# Mutations in a minibinder for a HypC/HybG/HupF chaperone

The starting design is a 93-residue helical minibinder that rests helices 3 and 4 against a HypC/HybG/HupF family hydrogenase formation chaperone from Eubacteriales. All structures and binding effects described here come from computational prediction, not measurement.

Target: MCLGVPVKVLLVDRNDNVAIVDNSGVELRVNISLLSEVSVGEYVMIHAGFAIGKVDLAEARESLKVWKEFIEYVSTYES

Starting design: SLMREVRRIVRRALSRKSQRKMNRLLRRAEGGSPQEQLMAMDRALIVMMKEVLKKAKKAKKAKKKEKKKLKKEIKLIMKAMKLVMKMMKLILQ

Here is the predicted structure of the unmutated complex.
Amino acid sequence: MCLGVPVKVLLVDRNDNVAIVDNSGVELRVNISLLSEVSVGEYVMIHAGFAIGKVDLAEARESLKVWKEFIEYVSTYES
Amino acid sequence: SLMREVRRIVRRALSRKSQRKMNRLLRRAEGGSPQEQLMAMDRALIVMMKEVLKKAKKAKKAKKKEKKKLKKEIKLIMKAMKLVMKMMKLILQ
């Protein structure tokens, strides 16, 4: 998992600089200390448990679609 | 630099049109924050993946030579992913 993944913010806890995010049905805890403003319902790009930037809904949908299709293709690709 | 290495991969992996647009984006991000640089690198990876998928659809009944080209492009994407991991390690340092 070395590619940035866009995920939807479900809950924000600014006291601990943590957000709960939805990654394709799996809830993850991520650090938001690198971002000054994060709101529930926004999409963020995550790396190594950190949110590094915001992405809009259209970019998030396209990136997730491409990522899923690519992983499926690579899983069936000949050696 | 990591950004320069990604730009080299982009030149090898993308169509001429996509590579001009993406290299300009990556060069502009070099003046930005490390987070902005990483976001630009992620976007470059997505564009490269889209190009591989497009070629794969055309290569459904493809010749052996075209499948070897796709394997080479997938390896370039994997190399770029390693550079992204390095960039993230620098951000967290």

Binder Leu38, Met39, Asp42 and Met88 cover the target's strands around His47 and Ile52. Binder Ile46, Met49, Val52 and Leu53 follow the target helix bearing Val66, Phe70 and Tyr73, while Arg43 and Lys50 form salt bridges.

Each candidate is made from, and compared with, the incumbent, the best design so far. Below, residues belong to the binder unless assigned to the target.

## Ile77 to Trp, Met88 to Ile

In helix 4, Ile77 touches target Phe70, and Met88 lies against target His47, Phe50 and Ile52. Mutating them to Trp and Ile is predicted to be harmless, and the incumbent stays. Trp77 finds no lasting partner and Ile88 keeps only target His47. New contacts from Gln35 and Met78 may compensate.

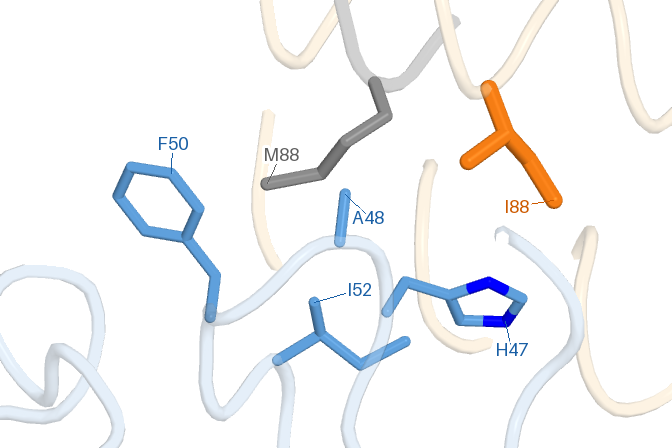
Met88 to Ile near target His47, Phe50 and Ile52, with the old side chain gray, the new one orange and target residues blue. These views use one predicted model apiece and draw its polar contacts as dashes; the text goes by what most predictions agree on, which may be fewer bonds.

## Gln35 to Tyr, Leu53 to Tyr

Two helix 3 residues become Tyr: Gln35, which grazes target Leu34 and Ile52, and Leu53, which nestles against target Glu69, Phe70 and Tyr73. Predicted affinity falls sharply. The candidate cannot be placed on the target reliably. An aromatic ring may overcrowd the Leu53 site, although either mutation could be responsible.

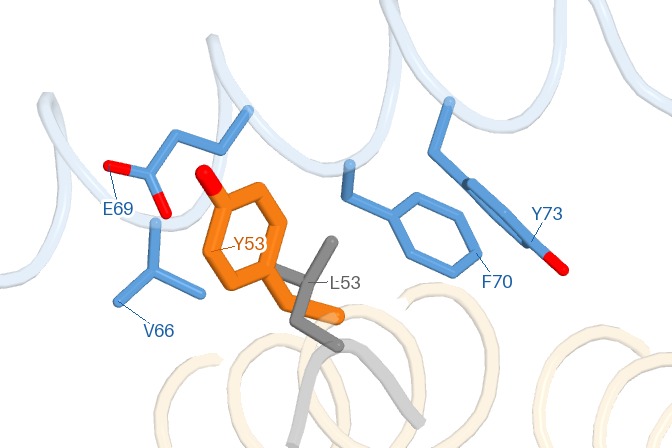
Leu53 to Tyr, with the variant laid onto the earlier pose beside target Glu69, Phe70 and Tyr73.

## Lys50 to Phe, Leu92 to Phe

Phe replaces both Lys50 in helix 3, which pairs with target Glu62 and touches Val66, and Leu92 in helix 4, which meets target Phe50. The pair is predicted to be harmful. Phe92 adds target Leu34 and Ile52, but Met88 loses target Phe50 and Ile52, and Phe50 of the binder cannot form the salt bridge. The added packing apparently fails to repay these losses.

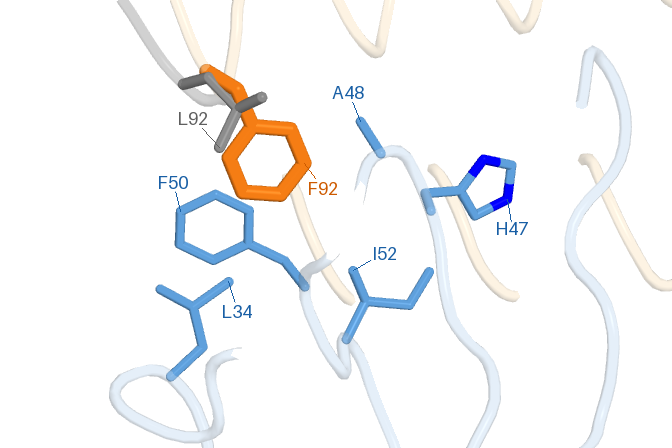
Leu92 to Phe near target Leu34, Phe50 and Ile52.

## Lys67 to Arg, Met88 to Tyr

In helix 4, Lys67, which has no stable target contact, becomes Arg, and Met88, over target His47, Phe50 and Ile52, becomes Tyr. Predicted affinity holds level, leaving the incumbent in place. Arg67 remains unengaged. Tyr88 touches target Leu3 and hydrogen-bonds to His47, perhaps an even trade for the methionine's packing.

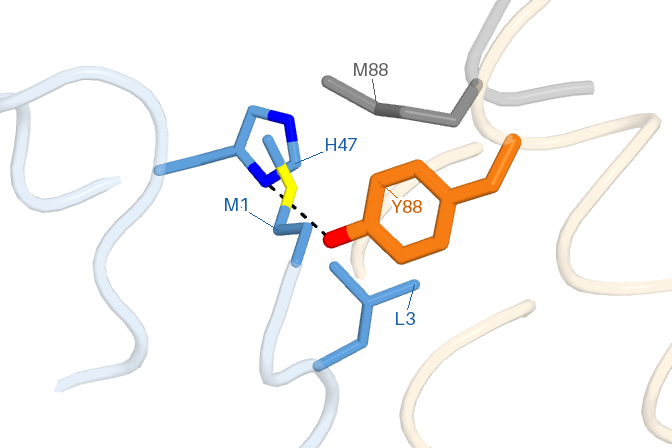
Met88 to Tyr near target Leu3 and His47, with the old binder laid onto the new pose.

## Gln35 to Glu, Met39 to Lys

This candidate puts two charges into helix 3: Glu for Gln35, at the edge of target Leu34 and Ile52, and Lys for Met39, which covers target Met45, Ile52 and Gly53. It is predicted to be very harmful. Glu35 meets target Leu35, and Lys39 leaves the patch to hydrogen-bond with the backbone of target Lys54. Leu38 and Asp42 also lose target His47. A charged side chain is probably a poor cover for this nonpolar strand surface.

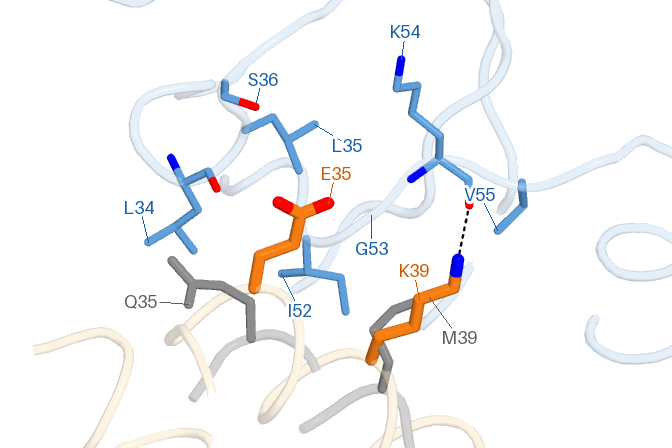
Met39 to Lys and Gln35 to Glu near target Leu35, Ile52, Gly53 and Lys54.

## Lys50 to Glu, Ala56 to Leu

Along helix 3, Lys50, the partner of target Glu62, becomes Glu, and Ala56, beside target Tyr73, becomes Leu. Predicted affinity falls. Leu56 extends to target Tyr77 and Lys57 pairs with target Glu69, but Glu50 now sits near the like charge of target Glu62. Both unfavorable candidates at position 50 remove the same salt bridge, suggesting that its positive charge matters.

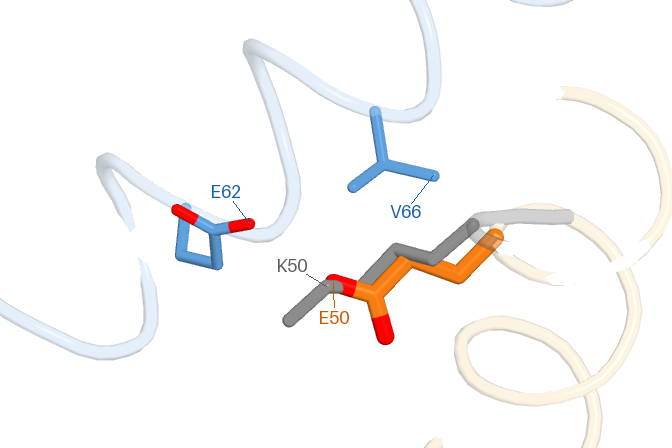
Lys50 to Glu beside target Glu62 and Val66.

## Leu70 to Phe, Lys89 to Asp

Leu70 only brushes target Tyr73, and Lys89, further along helix 4, has no regular partner. Changing them to Phe and Asp is predicted to be helpful, and this candidate becomes the incumbent. The new Phe stays clear of the target, while Asp89 hydrogen-bonds to target His47. Asp42 shifts from that histidine toward target Gly4 and Ile52, and Gln35 bonds to the target Ile52 backbone. A carboxylate suits histidine, making Asp89 a plausible contributor, but neither mutation is tested alone.

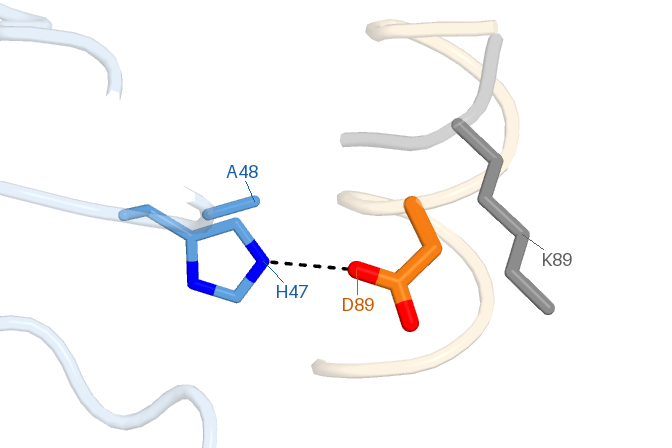
Lys89 to Asp near target His47 and Ala48.

## Arg43 to Trp, Met88 to Gln

Arg43 in helix 3 forms a salt bridge with target Glu59, and Met88 now touches only target His47. With Trp and Gln in their places, predicted affinity is essentially unchanged, so the incumbent stands. Gln88 hardly reaches the histidine, and Asp42 takes over the hydrogen bond from Asp89. Trp43 spreads across target Met45, Val55, Glu59 and Ser63, which may make up for the lost charge pair.

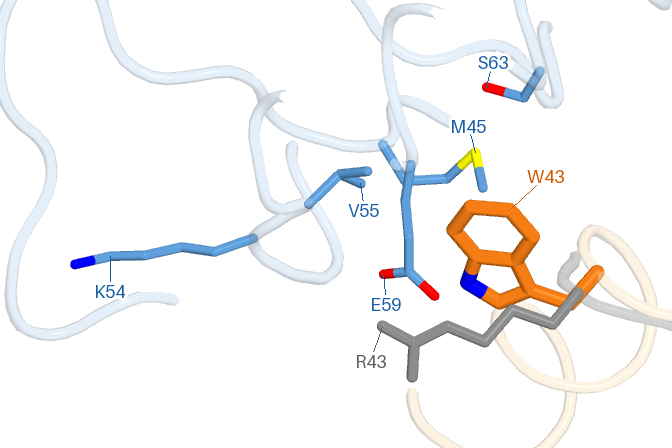
Arg43 to Trp among target Met45, Val55, Glu59 and Ser63.

## Arg43 to Gln, Met78 to Glu

Here Arg43, paired with target Glu59, becomes Gln, and Met78, a helix 4 contact for target Phe70, becomes Glu. The result is a fall in predicted affinity. Gln43 makes no lasting contact, and Glu78 merely skims target Tyr73. Losing either the salt bridge or the nonpolar cover on the aromatic ring could account for it.

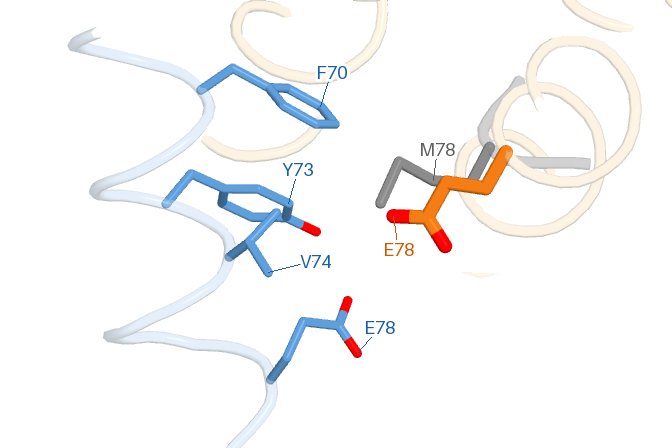
Met78 to Glu near target Phe70, Tyr73 and Val74.

## Asp42 to Ser, Ile46 to Leu

In helix 3, Ser replaces Asp42, which bonds to the target Gly4 backbone and touches target Ile52, and Leu replaces Ile46, which rests on target Ser63 and Val66. The mutations are predicted to be harmless, though not adopted. Leu46 preserves the packing, as befits a similar side chain. Ser42 makes only faint contact, so the aspartate's hydrogen bond seems dispensable.

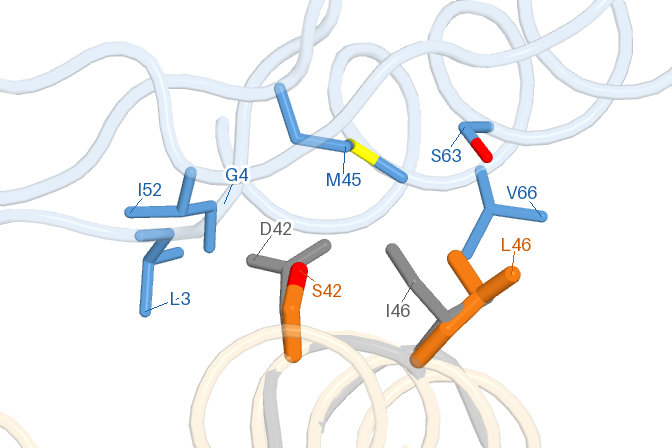
Asp42 to Ser and Ile46 to Leu near target Gly4, Ile52, Ser63 and Val66.

## Val52 to Trp, Met88 to Ser

Val52 in helix 3, against target Phe70 and Tyr73, grows to Trp, while Met88, against target His47, shrinks to Ser. Predicted affinity neither rises nor falls appreciably, and the incumbent is retained. Ser88 still meets the histidine, and Trp52 adds target Val74 and Tyr77. There appears to be room for a large ring, though contacts lost by Gln35 and Asp42 may cancel any benefit.

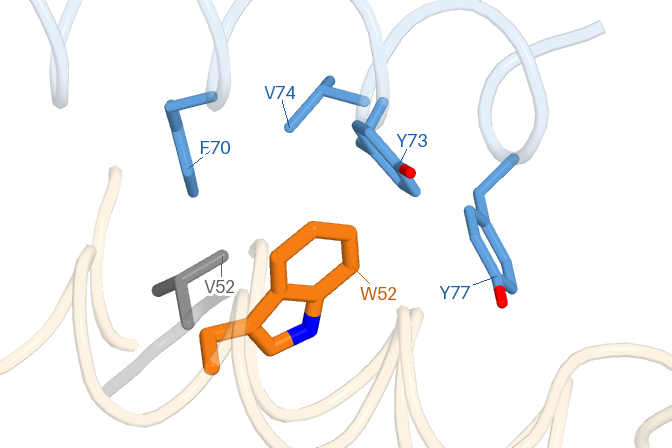
Val52 to Trp against target Phe70, Tyr73, Val74 and Tyr77.

## Ile46 to Arg, Met81 to Leu

Ile46, on target Ser63 and Val66, becomes Arg, and Met81, a helix 4 residue on target Phe70, becomes Leu. This combination is predicted to be harmless, without displacing the incumbent. Both sites keep their partners, and Arg46 adds a hydrogen bond to target Ser63. Arginine's long aliphatic stem probably stands in for isoleucine.

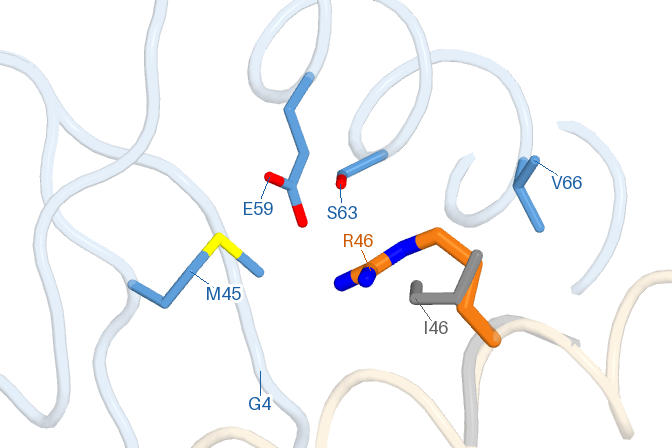
Ile46 to Arg near target Ser63 and Val66.

## Val52 to Thr, Ile74 to Ser

Thr replaces Val52, which contacts target Phe70 and Tyr73, and Ser replaces Ile74, which lightly touches target Tyr73 from helix 4. Predicted affinity drops. Both new residues meet target Phe70 but not Tyr73, and Gln35 loses its backbone hydrogen bond. Small hydroxyl side chains likely shield this aromatic face less well than hydrocarbon does.

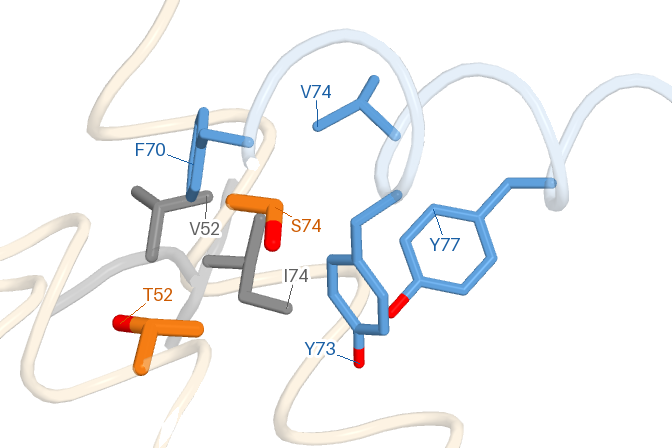
Val52 to Thr and Ile74 to Ser near target Phe70 and Tyr73.

## Arg43 to Leu, Met88 to Lys

Arg43, the partner of target Glu59, becomes Leu, and Met88, beside target His47, becomes Lys. Together they are predicted to be harmful. Leu43 only grazes target Met45 and Glu59, and Lys88 scarcely reaches target Gly4 and His47. Like Gln, Leu offers neither arginine's charge nor tryptophan's broad packing, although Lys88 may share the blame.

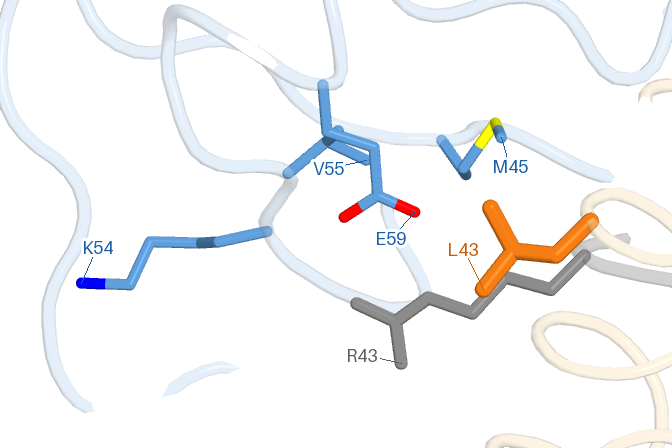
Arg43 to Leu near target Met45 and Glu59.

## Met39 to Lys, Met85 to Ile

Met39, over target Met45, Ile52 and Gly53, changes to Lys, and Met85, which touches target Leu3 from helix 4, changes to Ile. A steep fall in predicted affinity follows. Lys39 retains only target Met45, Ile85 trades target Leu3 for a faint touch on His47, and Gln35 lets go of target Ile52. Lys39 now accompanies large losses with different partner mutations, strengthening the inference that this site needs a nonpolar residue.

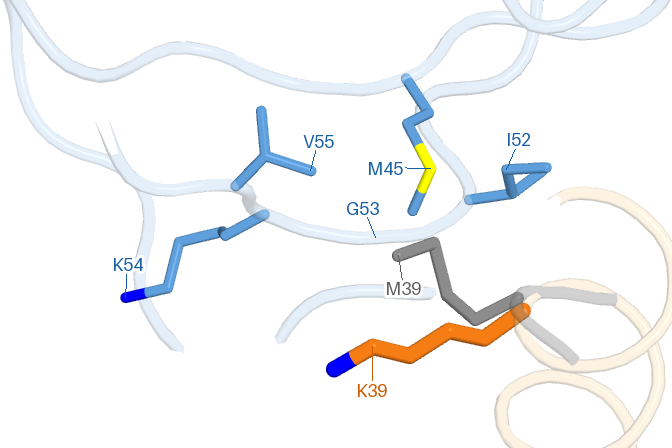
Met39 to Lys near target Met45, Ile52 and Gly53.

## Pro34 to Lys, Gln35 to Ser

Early in helix 3, Pro34 has no firm target contact, while Gln35 touches target Leu35 and Ile52 and bonds to the latter's backbone. When they become Lys and Ser, predicted affinity rises, and the candidate takes over as incumbent. Lys34 lies against target Leu34, and Ser35 keeps the hydrogen bond with a shorter side chain. Added packing or a less flexible bonding group may help, but the effects cannot be separated.

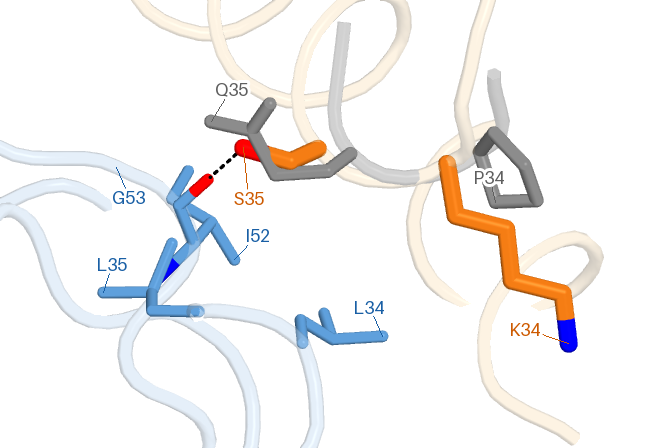
Gln35 to Ser and Pro34 to Lys near target Leu34, Leu35 and Ile52.

## Asp42 to Ala, Met78 to Leu

Asp42, now touching only target Ile52, becomes Ala, and Met78, on target Phe70, becomes Leu. Both changes together are predicted to be harmless, and the incumbent remains. Ala42 makes only light contact, again suggesting that the carboxylate is optional. Leu78, unlike Glu earlier, keeps a nonpolar surface against the target's ring.

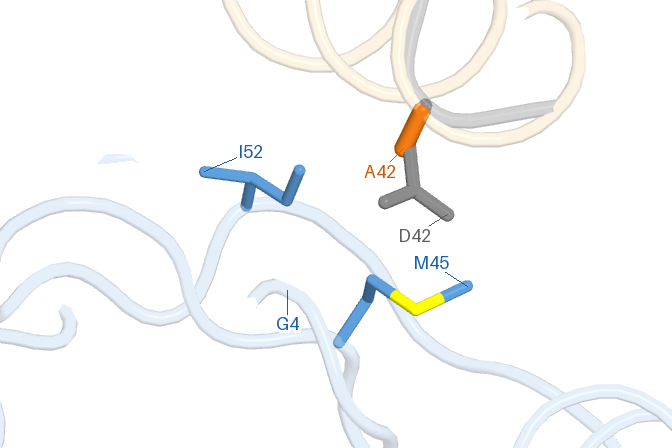
Asp42 to Ala near target Gly4, Met45 and Ile52.

## Gln37 to Arg, Leu90 to Arg

Arg replaces Gln37 in helix 3 and Leu90 in helix 4, neither of which engages the target. Predicted affinity stays about the same, and the mutations are not kept. The arginines also find no stable partner, consistent with positions outside the interface.

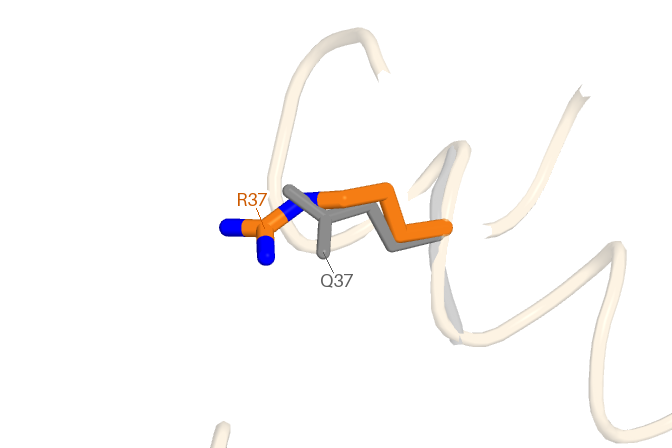
Gln37 to Arg, with no target residue close enough to draw.

## Ile46 to Arg, Met81 to Tyr

Ile46, against target Ser63 and Val66, becomes Arg, this time with Tyr replacing Met81 on target Phe70. The pair is predicted to be harmless but does not unseat the incumbent. Tyr81 preserves its contact, while Arg46 keeps the packing, hydrogen-bonds to target Ser63 and forms a salt bridge with target Glu59. The contacts do not explain why these additions bring no gain.

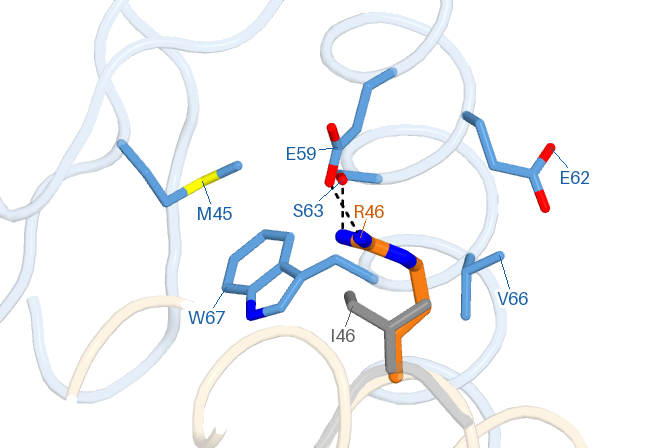
Ile46 to Arg near target Glu59, Ser63 and Val66.

## The final design and the target's preferences

The best design carries Pro34 to Lys, Gln35 to Ser, Leu70 to Phe and Lys89 to Asp. Its predicted affinity is far above that of the start, and its interface is modelled with confidence.

Final design: SLMREVRRIVRRALSRKSQRKMNRLLRRAEGGSKSEQLMAMDRALIVMMKEVLKKAKKAKKAKKKEKKKFKKEIKLIMKAMKLVMKMMDLILQ

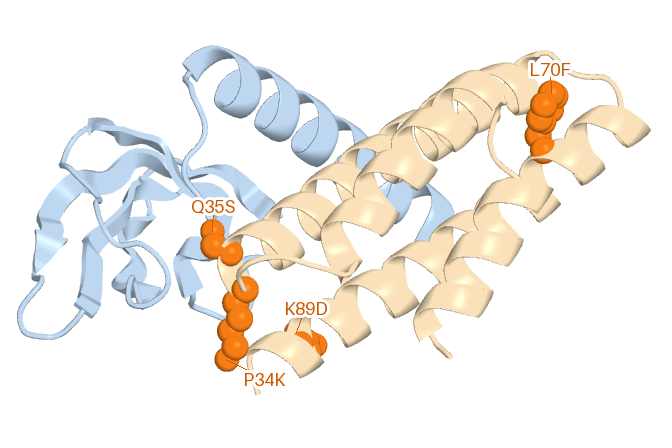
The final complex, with the target pale blue, the binder pale orange and side chains that differ from the start shown as orange spheres.

The predictions favor nonpolar cover on two target surfaces: Met39 on the strand patch of Met45, Ile52 and Gly53, and Met49, Val52, Leu53 and Met78 around the helical Phe70 and Tyr73. Beside these, they favor Lys50 opposite target Glu62, and either a salt bridge to target Glu59 or broad aromatic packing at position 43. At the edges, the helpful pairs supply Lys34 against target Leu34, Ser35 at the target Ile52 backbone and Asp89 at target His47. Positions 42, 46, 81 and 88 accept several side chains without predicted gain.

Because mutations come in pairs, individual effects remain inferences. The predictions argue most strongly against Lys at 39 and against Tyr at 35 and 53 together. They also disfavor removing the positive charge at 50, Gln or Leu at 43, and polar replacements at 52, 74 and 78 on the target's aromatic face.